Substitutions in a nanobody against an Apiospora protein

The target was the fungal N-terminal domain-containing protein from Apiospora, or possibly one domain of it.

Target sequence: MAAEVGLAASVAGLLSLGIQLTSGITSFLDALENRQDELESARRQNVALTAALATIKTARFQNQQHNYAIIQSTQSCEAELRAVESLLAELANCDTSTWQKRLKNKKQKFSYAFDRKKVQLLVHRLQNANEILQLTISGLGL

Starting nanobody, numbered sequentially along the chain: QVQLVESGGGLVQPGRSLRLSCAASGYTISKFPVAWYRQAPGKQRELVASINRDGNTGYADSVKGRFTISRDNGKNTVYLQMNSLKPEDTAVYYCNVFVFDYWGQGTQVTVSS

The predicted pose of the binder on its target:
């Protein structure tokens, strides 16, 4: 048992976090009325991540290949997703006046300017997660 | 699996108080804003109160001074204290965790003579 987190457990942890975050990112981006390039990039990365997670979720990898490199890759992807979670929490932290503006479809330029740096950071972290996830998928023989 | 369960609703006379609870399980919601919404029959769902992770609160004009939102992150729960209830407050009350699409089933509040 040597403090081993088995491949199935590592994958389950990644899927649990990843599915929740990709859903939350979709909801966040859908709440924004802006159409800037950074938001499009975040959406593309989020769609790719969603598809990759779906591939792993529906896959059969009961080939019992206990490859520590694959487990490490899975854990590294989860770490990137934890950074994504922190950025999403920062982006979602708003007051009632911001909620009222979002509900009235009046998301203004100043709100976007505040969020722009964090959206760019979100894109970078999603790109990292996607790159690592593709290595994990290759290692699983998918 | 994330679940939100609203409770504490009921039938009360005008001028009385109720305390609603929104308990979360399956995910720790402390990092994210939580809001109470209400929906009366035939009306759109409306924002009632919100609290962000820093504890900053906001209220709809119709409930300011009567309702108080609070959270207990140790219990993964958000509360809505509703004082001086009016018939206009009659609705199903829902909690929601932004930016996720987590909603409970709601709890009915009915204020009538």
């Amino acid at each position: 048992m040597a403090a081993e987190v088995g491949l199935a457990a590592s994958v389950a942890g990644l899927l649990s976090l990843g599915i929740q975050l990709t859903s939350g990112i979709t909801s966040f981006l859908d709440a924004l009325e802006n159409r800037q390039d950074e938001l499009e990039s975040a959406r593309r990365q989020n769609v790719a991540l969603t598809a990759a997670l779906a591939t792993i979720k529906t896959a059969r990898f009961q080939n019992q290949q206990h490859n520590y490199a694959i487990i490490q890759s899975t854990q590294s992807c989860e770490a990137e997703l934890r950074a994504v979670e922190s950025l999403l929490a920062e982006l979602a932290n708003c007051d009632t006046s911001t909620w009222q503006k979002r509900l009235k479809n009046k998301k203004q330029k100043f709100s976007y300017a505040f969020d722009r740096k964090k959206v760019q950071l979100l894109v970078h972290r999603l790109q990292n997660a996607n790159e690592i996830l593709q290595l994990t998928i290759s290692g699983l023989g998918l | 699996q994330v679940q939100l369960v609203e409770s504490g609703g009921g039938l009360v006379q005008p001028g009385r108080s109720l305390r609603l609870s929104c308990a979360a399980s399956g995910y720790t919601i402390s990092k994210f804003p939580v809001a109470w919404y209400r929906q009366a029959p035939g009306k759109q769902r409306e924002l009632v109160a919100s609290i962000n992770r820093d504890g900053n609160t906001g209220y709809a004009d119709s409930v300011k001074g009567r309702f108080t939102i609070s959270r207990d992150n140790g219990k993964n729960t958000v509360y809505l204290q509703m004082n001086s209830l009016k018939p206009e407050d009659t609705a199903v009350y829902y909690c929601n965790v932004f930016v996720f699409d987590y909603w409970g089933q709601g709890t009915q509040v009915t204020v009538s003579s």

All structures and outcomes described here are predictions from a structural model, and none has been verified by measurement.

With S50I in CDR2, the binder was predicted to grip the target worse than the starting design, which remained the template. The serine had only grazed target T96 and W99, whereas the isoleucine packed against W99. The pose shifted, however, and binder Y27 lost its hydrogen bond to target E85. New hydrogen bonds from binder Q44 and R45 to target K107 and K106, respectively, apparently did not make up for the rearrangement.

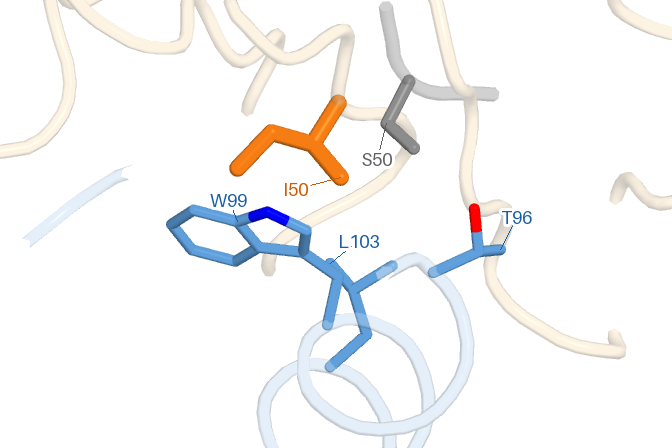
S50I near target T96, W99 and L103, with the old side chain in gray, the new one in orange and target residues in blue. Here and below, any dashes link polar atoms that lie close in one sampled model; the text follows the consensus of the predictions, so the two can differ.

When F98R was introduced in CDR3, the modelled complex was tighter. The phenylalanine had rested against target A92, W99 and R102. The arginine kept W99 and reached target F110, while binder L47 and S50 also settled against W99 and binder V99 lost its contact with target G24. Arginine's long chain and flat charged tip can both lie against aromatic rings, so the gain may have come from a better fit around W99 and F110. This variant became the template.

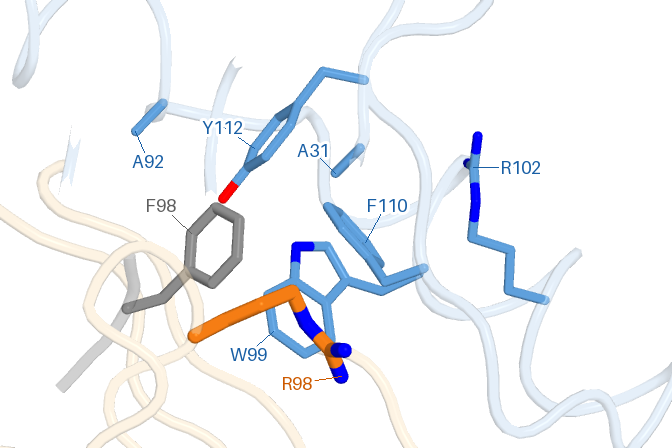
F98R with target A92, W99, R102, F110 and Y112.

Under P33R in CDR1, predicted affinity for the target went down, and the substitution was dropped. The proline had packed against target A92 and W99, and the arginine instead formed a salt bridge with target D95. The binder moved, losing the contact of its A35 with target W99 and the hydrogen bond from its N52 to the backbone of target C94. The charge pair was probably poor compensation for the close fit that the compact proline allowed.

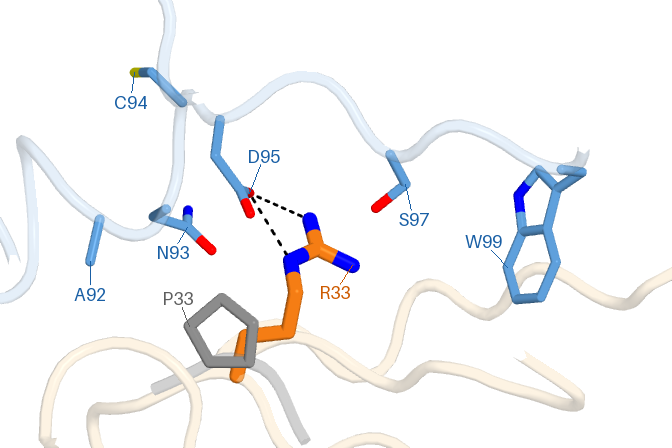
P33R with target A92, C94, D95 and W99.

With F32L in CDR1, the binder was expected to grip the target far worse, and the template kept F32. The phenylalanine had lain against L88 and A89 on a target helix. The variant could not be placed with confidence, so its contacts were unknown. Since leucine is also hydrophobic, the result suggested that this patch needed the reach or flat face of the ring.

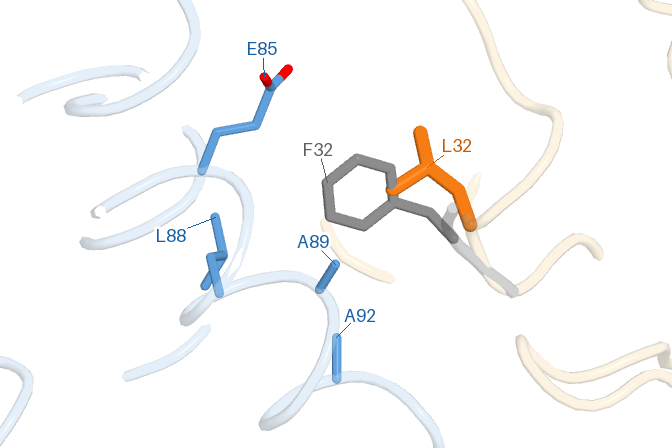
F32L overlaid on the template's pose, with target E85, L88, A89 and A92.

When R53K was introduced in CDR2, the predicted strength of the complex was about the same. The hydrogen bond from this position's backbone to target N93 survived, and the lysine packed against target A89 and N93. Binder K31 also gained a hydrogen bond to target S86. Keeping both the positive charge and the backbone bond may explain the neutral result, although the added contacts brought no evident benefit. The template retained R53.

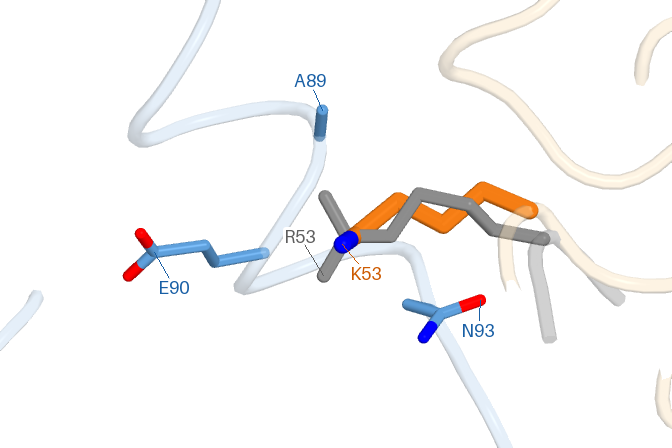
R53K with target A89, E90 and N93.

Under F100E in CDR3, computed affinity fell steeply, and the template was unchanged. The phenylalanine had covered target Q20, G24 and L88, and no reliable pose emerged for the glutamate variant. A helical glycine such as G24 leaves a shallow hollow that a ring can cover. A carboxylate would probably fill it poorly and give up water without gaining a charged partner.

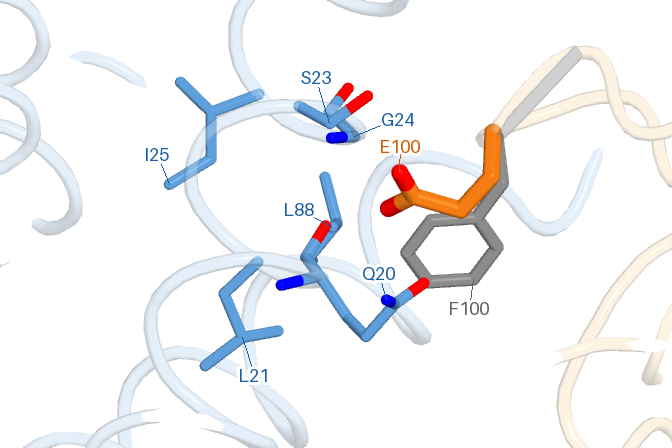
F100E overlaid on the template's pose, with target Q20, G24 and L88.

With N52H and N56H in CDR2 and D101Y in CDR3, the binder's predicted grip was much worse, and none of the three was kept. In the template, binder N52 had hydrogen-bonded to the backbone of target C94, while N56 and D101 had only brushed target T96 and S27, respectively. The variant had no dependable placement. Disruption of the N52 bond was one plausible cause, but the substitutions could not be judged separately.

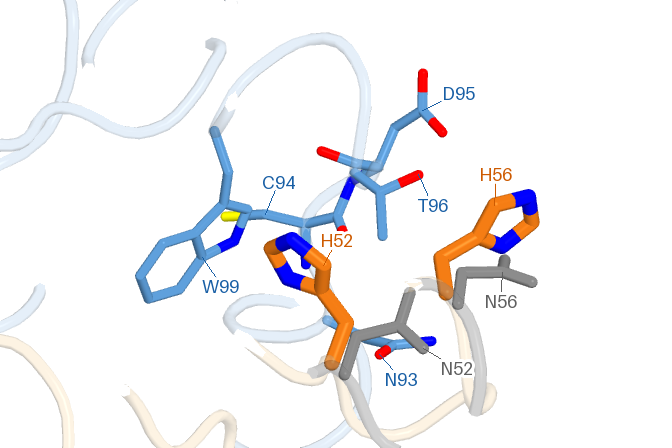
N52H and N56H overlaid on the template's pose, with target N93, C94, D95 and T96.

When F100Y was introduced, the modelled complex was far weaker, and F100 stayed in the template. Tyrosine adds only a hydroxyl to the ring that had contacted target Q20, G24 and L88, yet the binder could no longer be positioned reliably. Together with F100E, this suggested a snug site with little tolerance for a polar group.

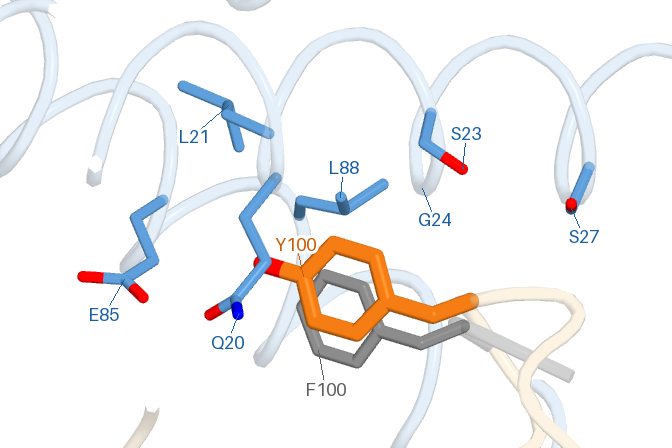
F100Y with target Q20, L21, G24, E85 and L88.

Under F32N, expected affinity dropped sharply, and the variant was set aside. A short polar amide replaced the ring that had covered target L88 and A89, and the resulting pose was too uncertain to read. Leucine and asparagine had both fared badly here, consistent with a need for a broad aromatic surface against this helix.

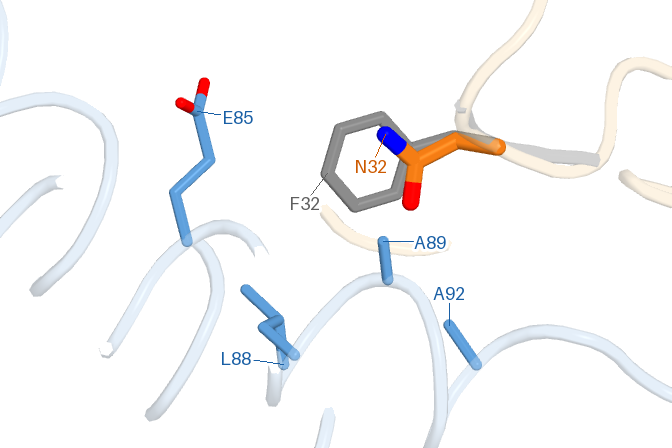
F32N overlaid on the template's pose, with target E85, L88, A89 and A92.

With K31P in CDR1, S50I in CDR2 and Y102R in CDR3, the binder was predicted to grip the target better, and all three entered the template. Binder K31 had packed against target A89, which the proline only skimmed. I50 contacted target W99, as the serine had in this template. Binder Y102 had hydrogen-bonded to target Q20, whereas the arginine found no lasting partner.

Elsewhere, binder Q1 gained packing against target I19, the backbone of binder V2 hydrogen-bonded to target Q20, and binder F32 reached target E85. Binder P33 and A35 both lost contact with target W99. The contacts at the substituted positions did not explain the improvement, which may have reflected these wider adjustments. No single substitution could be credited. S50I had been unfavorable alone in the starting design, so either its effect depended on its surroundings or the other two outweighed it.

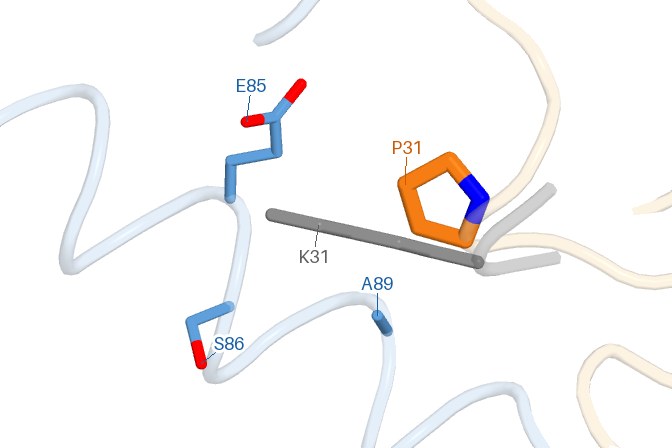
K31P with target E85, S86 and A89.

When Y27N in CDR1 was introduced with N52Y and R53T in CDR2, the computed complex was much weaker, and the template stood. Binder Y27 had packed against target Q20 and hydrogen-bonded to target E85, linking two helical segments. Binder N52 had bonded to the backbone of target C94, and R53 had leaned on target N93. The variant gave no trustworthy pose. Each substitution altered a contacting residue, so any or all could have caused the loss.

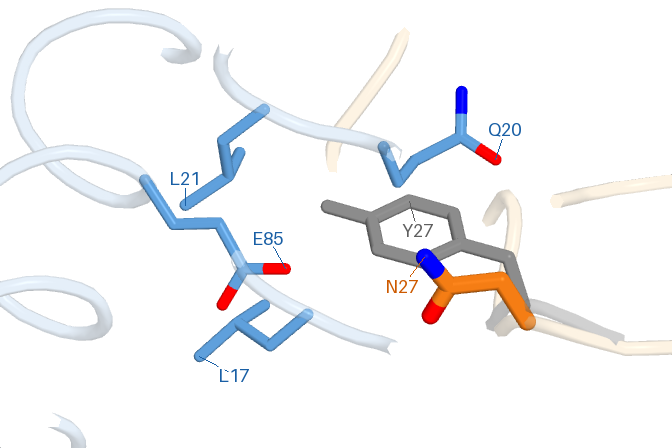
Y27N overlaid on the template's pose, with target L17, Q20, L21 and E85.

Under I50S and D54Y in CDR2 combined with R98P in CDR3, predicted affinity went down by a large margin, and the set was discarded. Binder I50 had packed against target W99, D54 had hydrogen-bonded to target N93, and R98 had lain against target W99 and F110. Less packing around W99 or loss of the N93 bond might have contributed, but the variant's placement was too uncertain to tell.

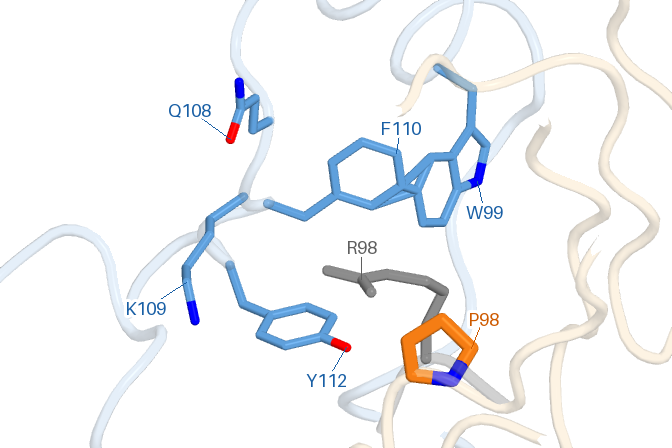
R98P overlaid on the template's pose, with target W99, K109, F110 and Y112.

With F100G, the binder's modelled grip was far worse, and the template again kept F100. Glycine removed the ring that had rested on target Q20 and G24, and no convincing pose remained. It may also have made CDR3 more flexible. Because no polar group was added this time, the result suggested that the ring itself was needed.

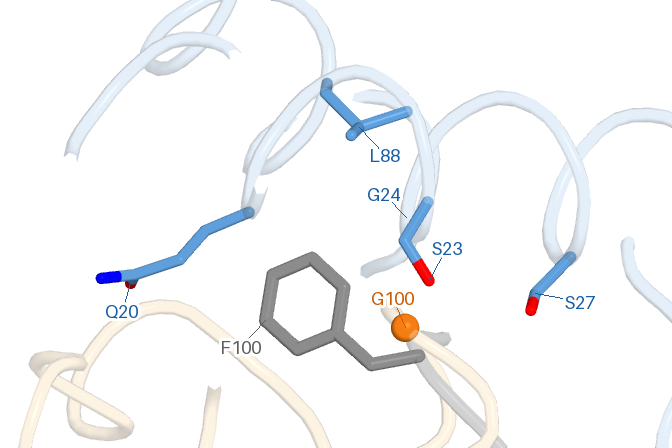
F100G with target Q20, S23, G24 and L88.

When R98P was introduced alone, the predicted complex was tighter, and this variant became the template. The arginine had contacted target W99 and F110, and the proline kept only F110. Binder I50 gained packing against target T96 and F110, and binder D101 formed a salt bridge with target K109. The small, rigid proline may have shaped CDR3 and left room for these neighbors to engage. Its benefit here implied that the earlier loss with I50S, D54Y and R98P arose from one or both of the other substitutions, or from the combination.

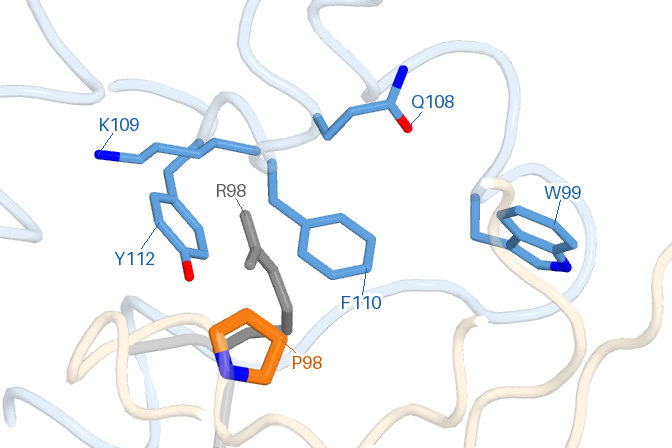
R98P with target W99, Q108, K109, F110 and Y112.

Under Y59T in CDR2, computed affinity held roughly steady, and the template kept Y59. The tyrosine had made only glancing contact with target W99, and the threonine made similarly faint contact with target L103. Target T96 lost its packing with binder I50 and its hydrogen bond to the backbone of binder T57. Position 59 appeared peripheral, and those T96 contacts seemed dispensable in this setting.

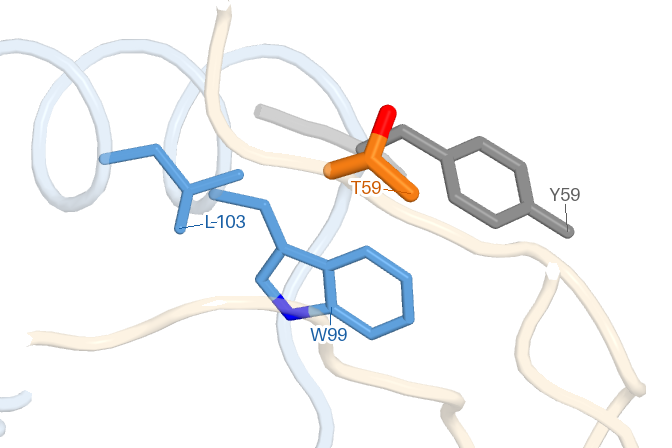
Y59T with target W99 and L103.

The best design was the template produced by the lone R98P substitution. It differed from the start by K31P, S50I, F98P and Y102R, was predicted to bind far better, and had a confidently modelled interface.

Final sequence: QVQLVESGGGLVQPGRSLRLSCAASGYTISPFPVAWYRQAPGKQRELVAIINRDGNTGYADSVKGRFTISRDNGKNTVYLQMNSLKPEDTAVYYCNVPVFDRWGQGTQVTVSS

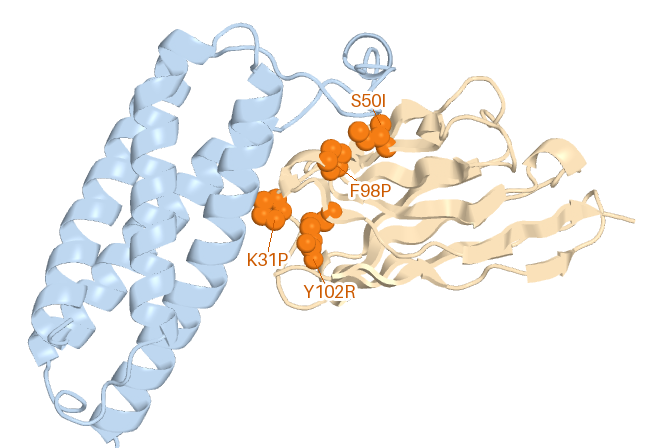
The whole final complex, with the target in pale blue, the binder in pale orange and the side chains that differ from the start as orange spheres.

Against this target, the predictions favored aromatic rings on the helical surface. Binder F32 covered target E85, L88 and A89, and binder F100 covered target Q20 and G24. Every replacement tried at either position caused a large predicted loss, even the conservative F32L and F100Y. Nearby, binder Y27 supplied packing against target Q20 and a hydrogen bond to target E85, although it was never changed alone. Binder V99, which was never varied, packed against target L88 and A92.

Around target W99 and F110, the predictions favored nonpolar packing from binder L47, I50 and P98, with an acidic D101 beside target K109. At binder position 98, arginine improved on phenylalanine and proline later improved on arginine, both touching F110. The separate values of binder P31, I50 and R102 in the final design remained unresolved.

Along target A92 to T96, the favored binder kept a compact P33 and the small hydrogen-bonding N52, though the latter was only changed in combination. Binder position 53 accepted arginine or lysine, and position 59 accepted tyrosine or threonine. The predictions argued against shrinking or adding polarity to F32 and F100, against trading the packing of P33 for a long charged side chain, and against assuming that a new contact helps when it comes with a shifted pose.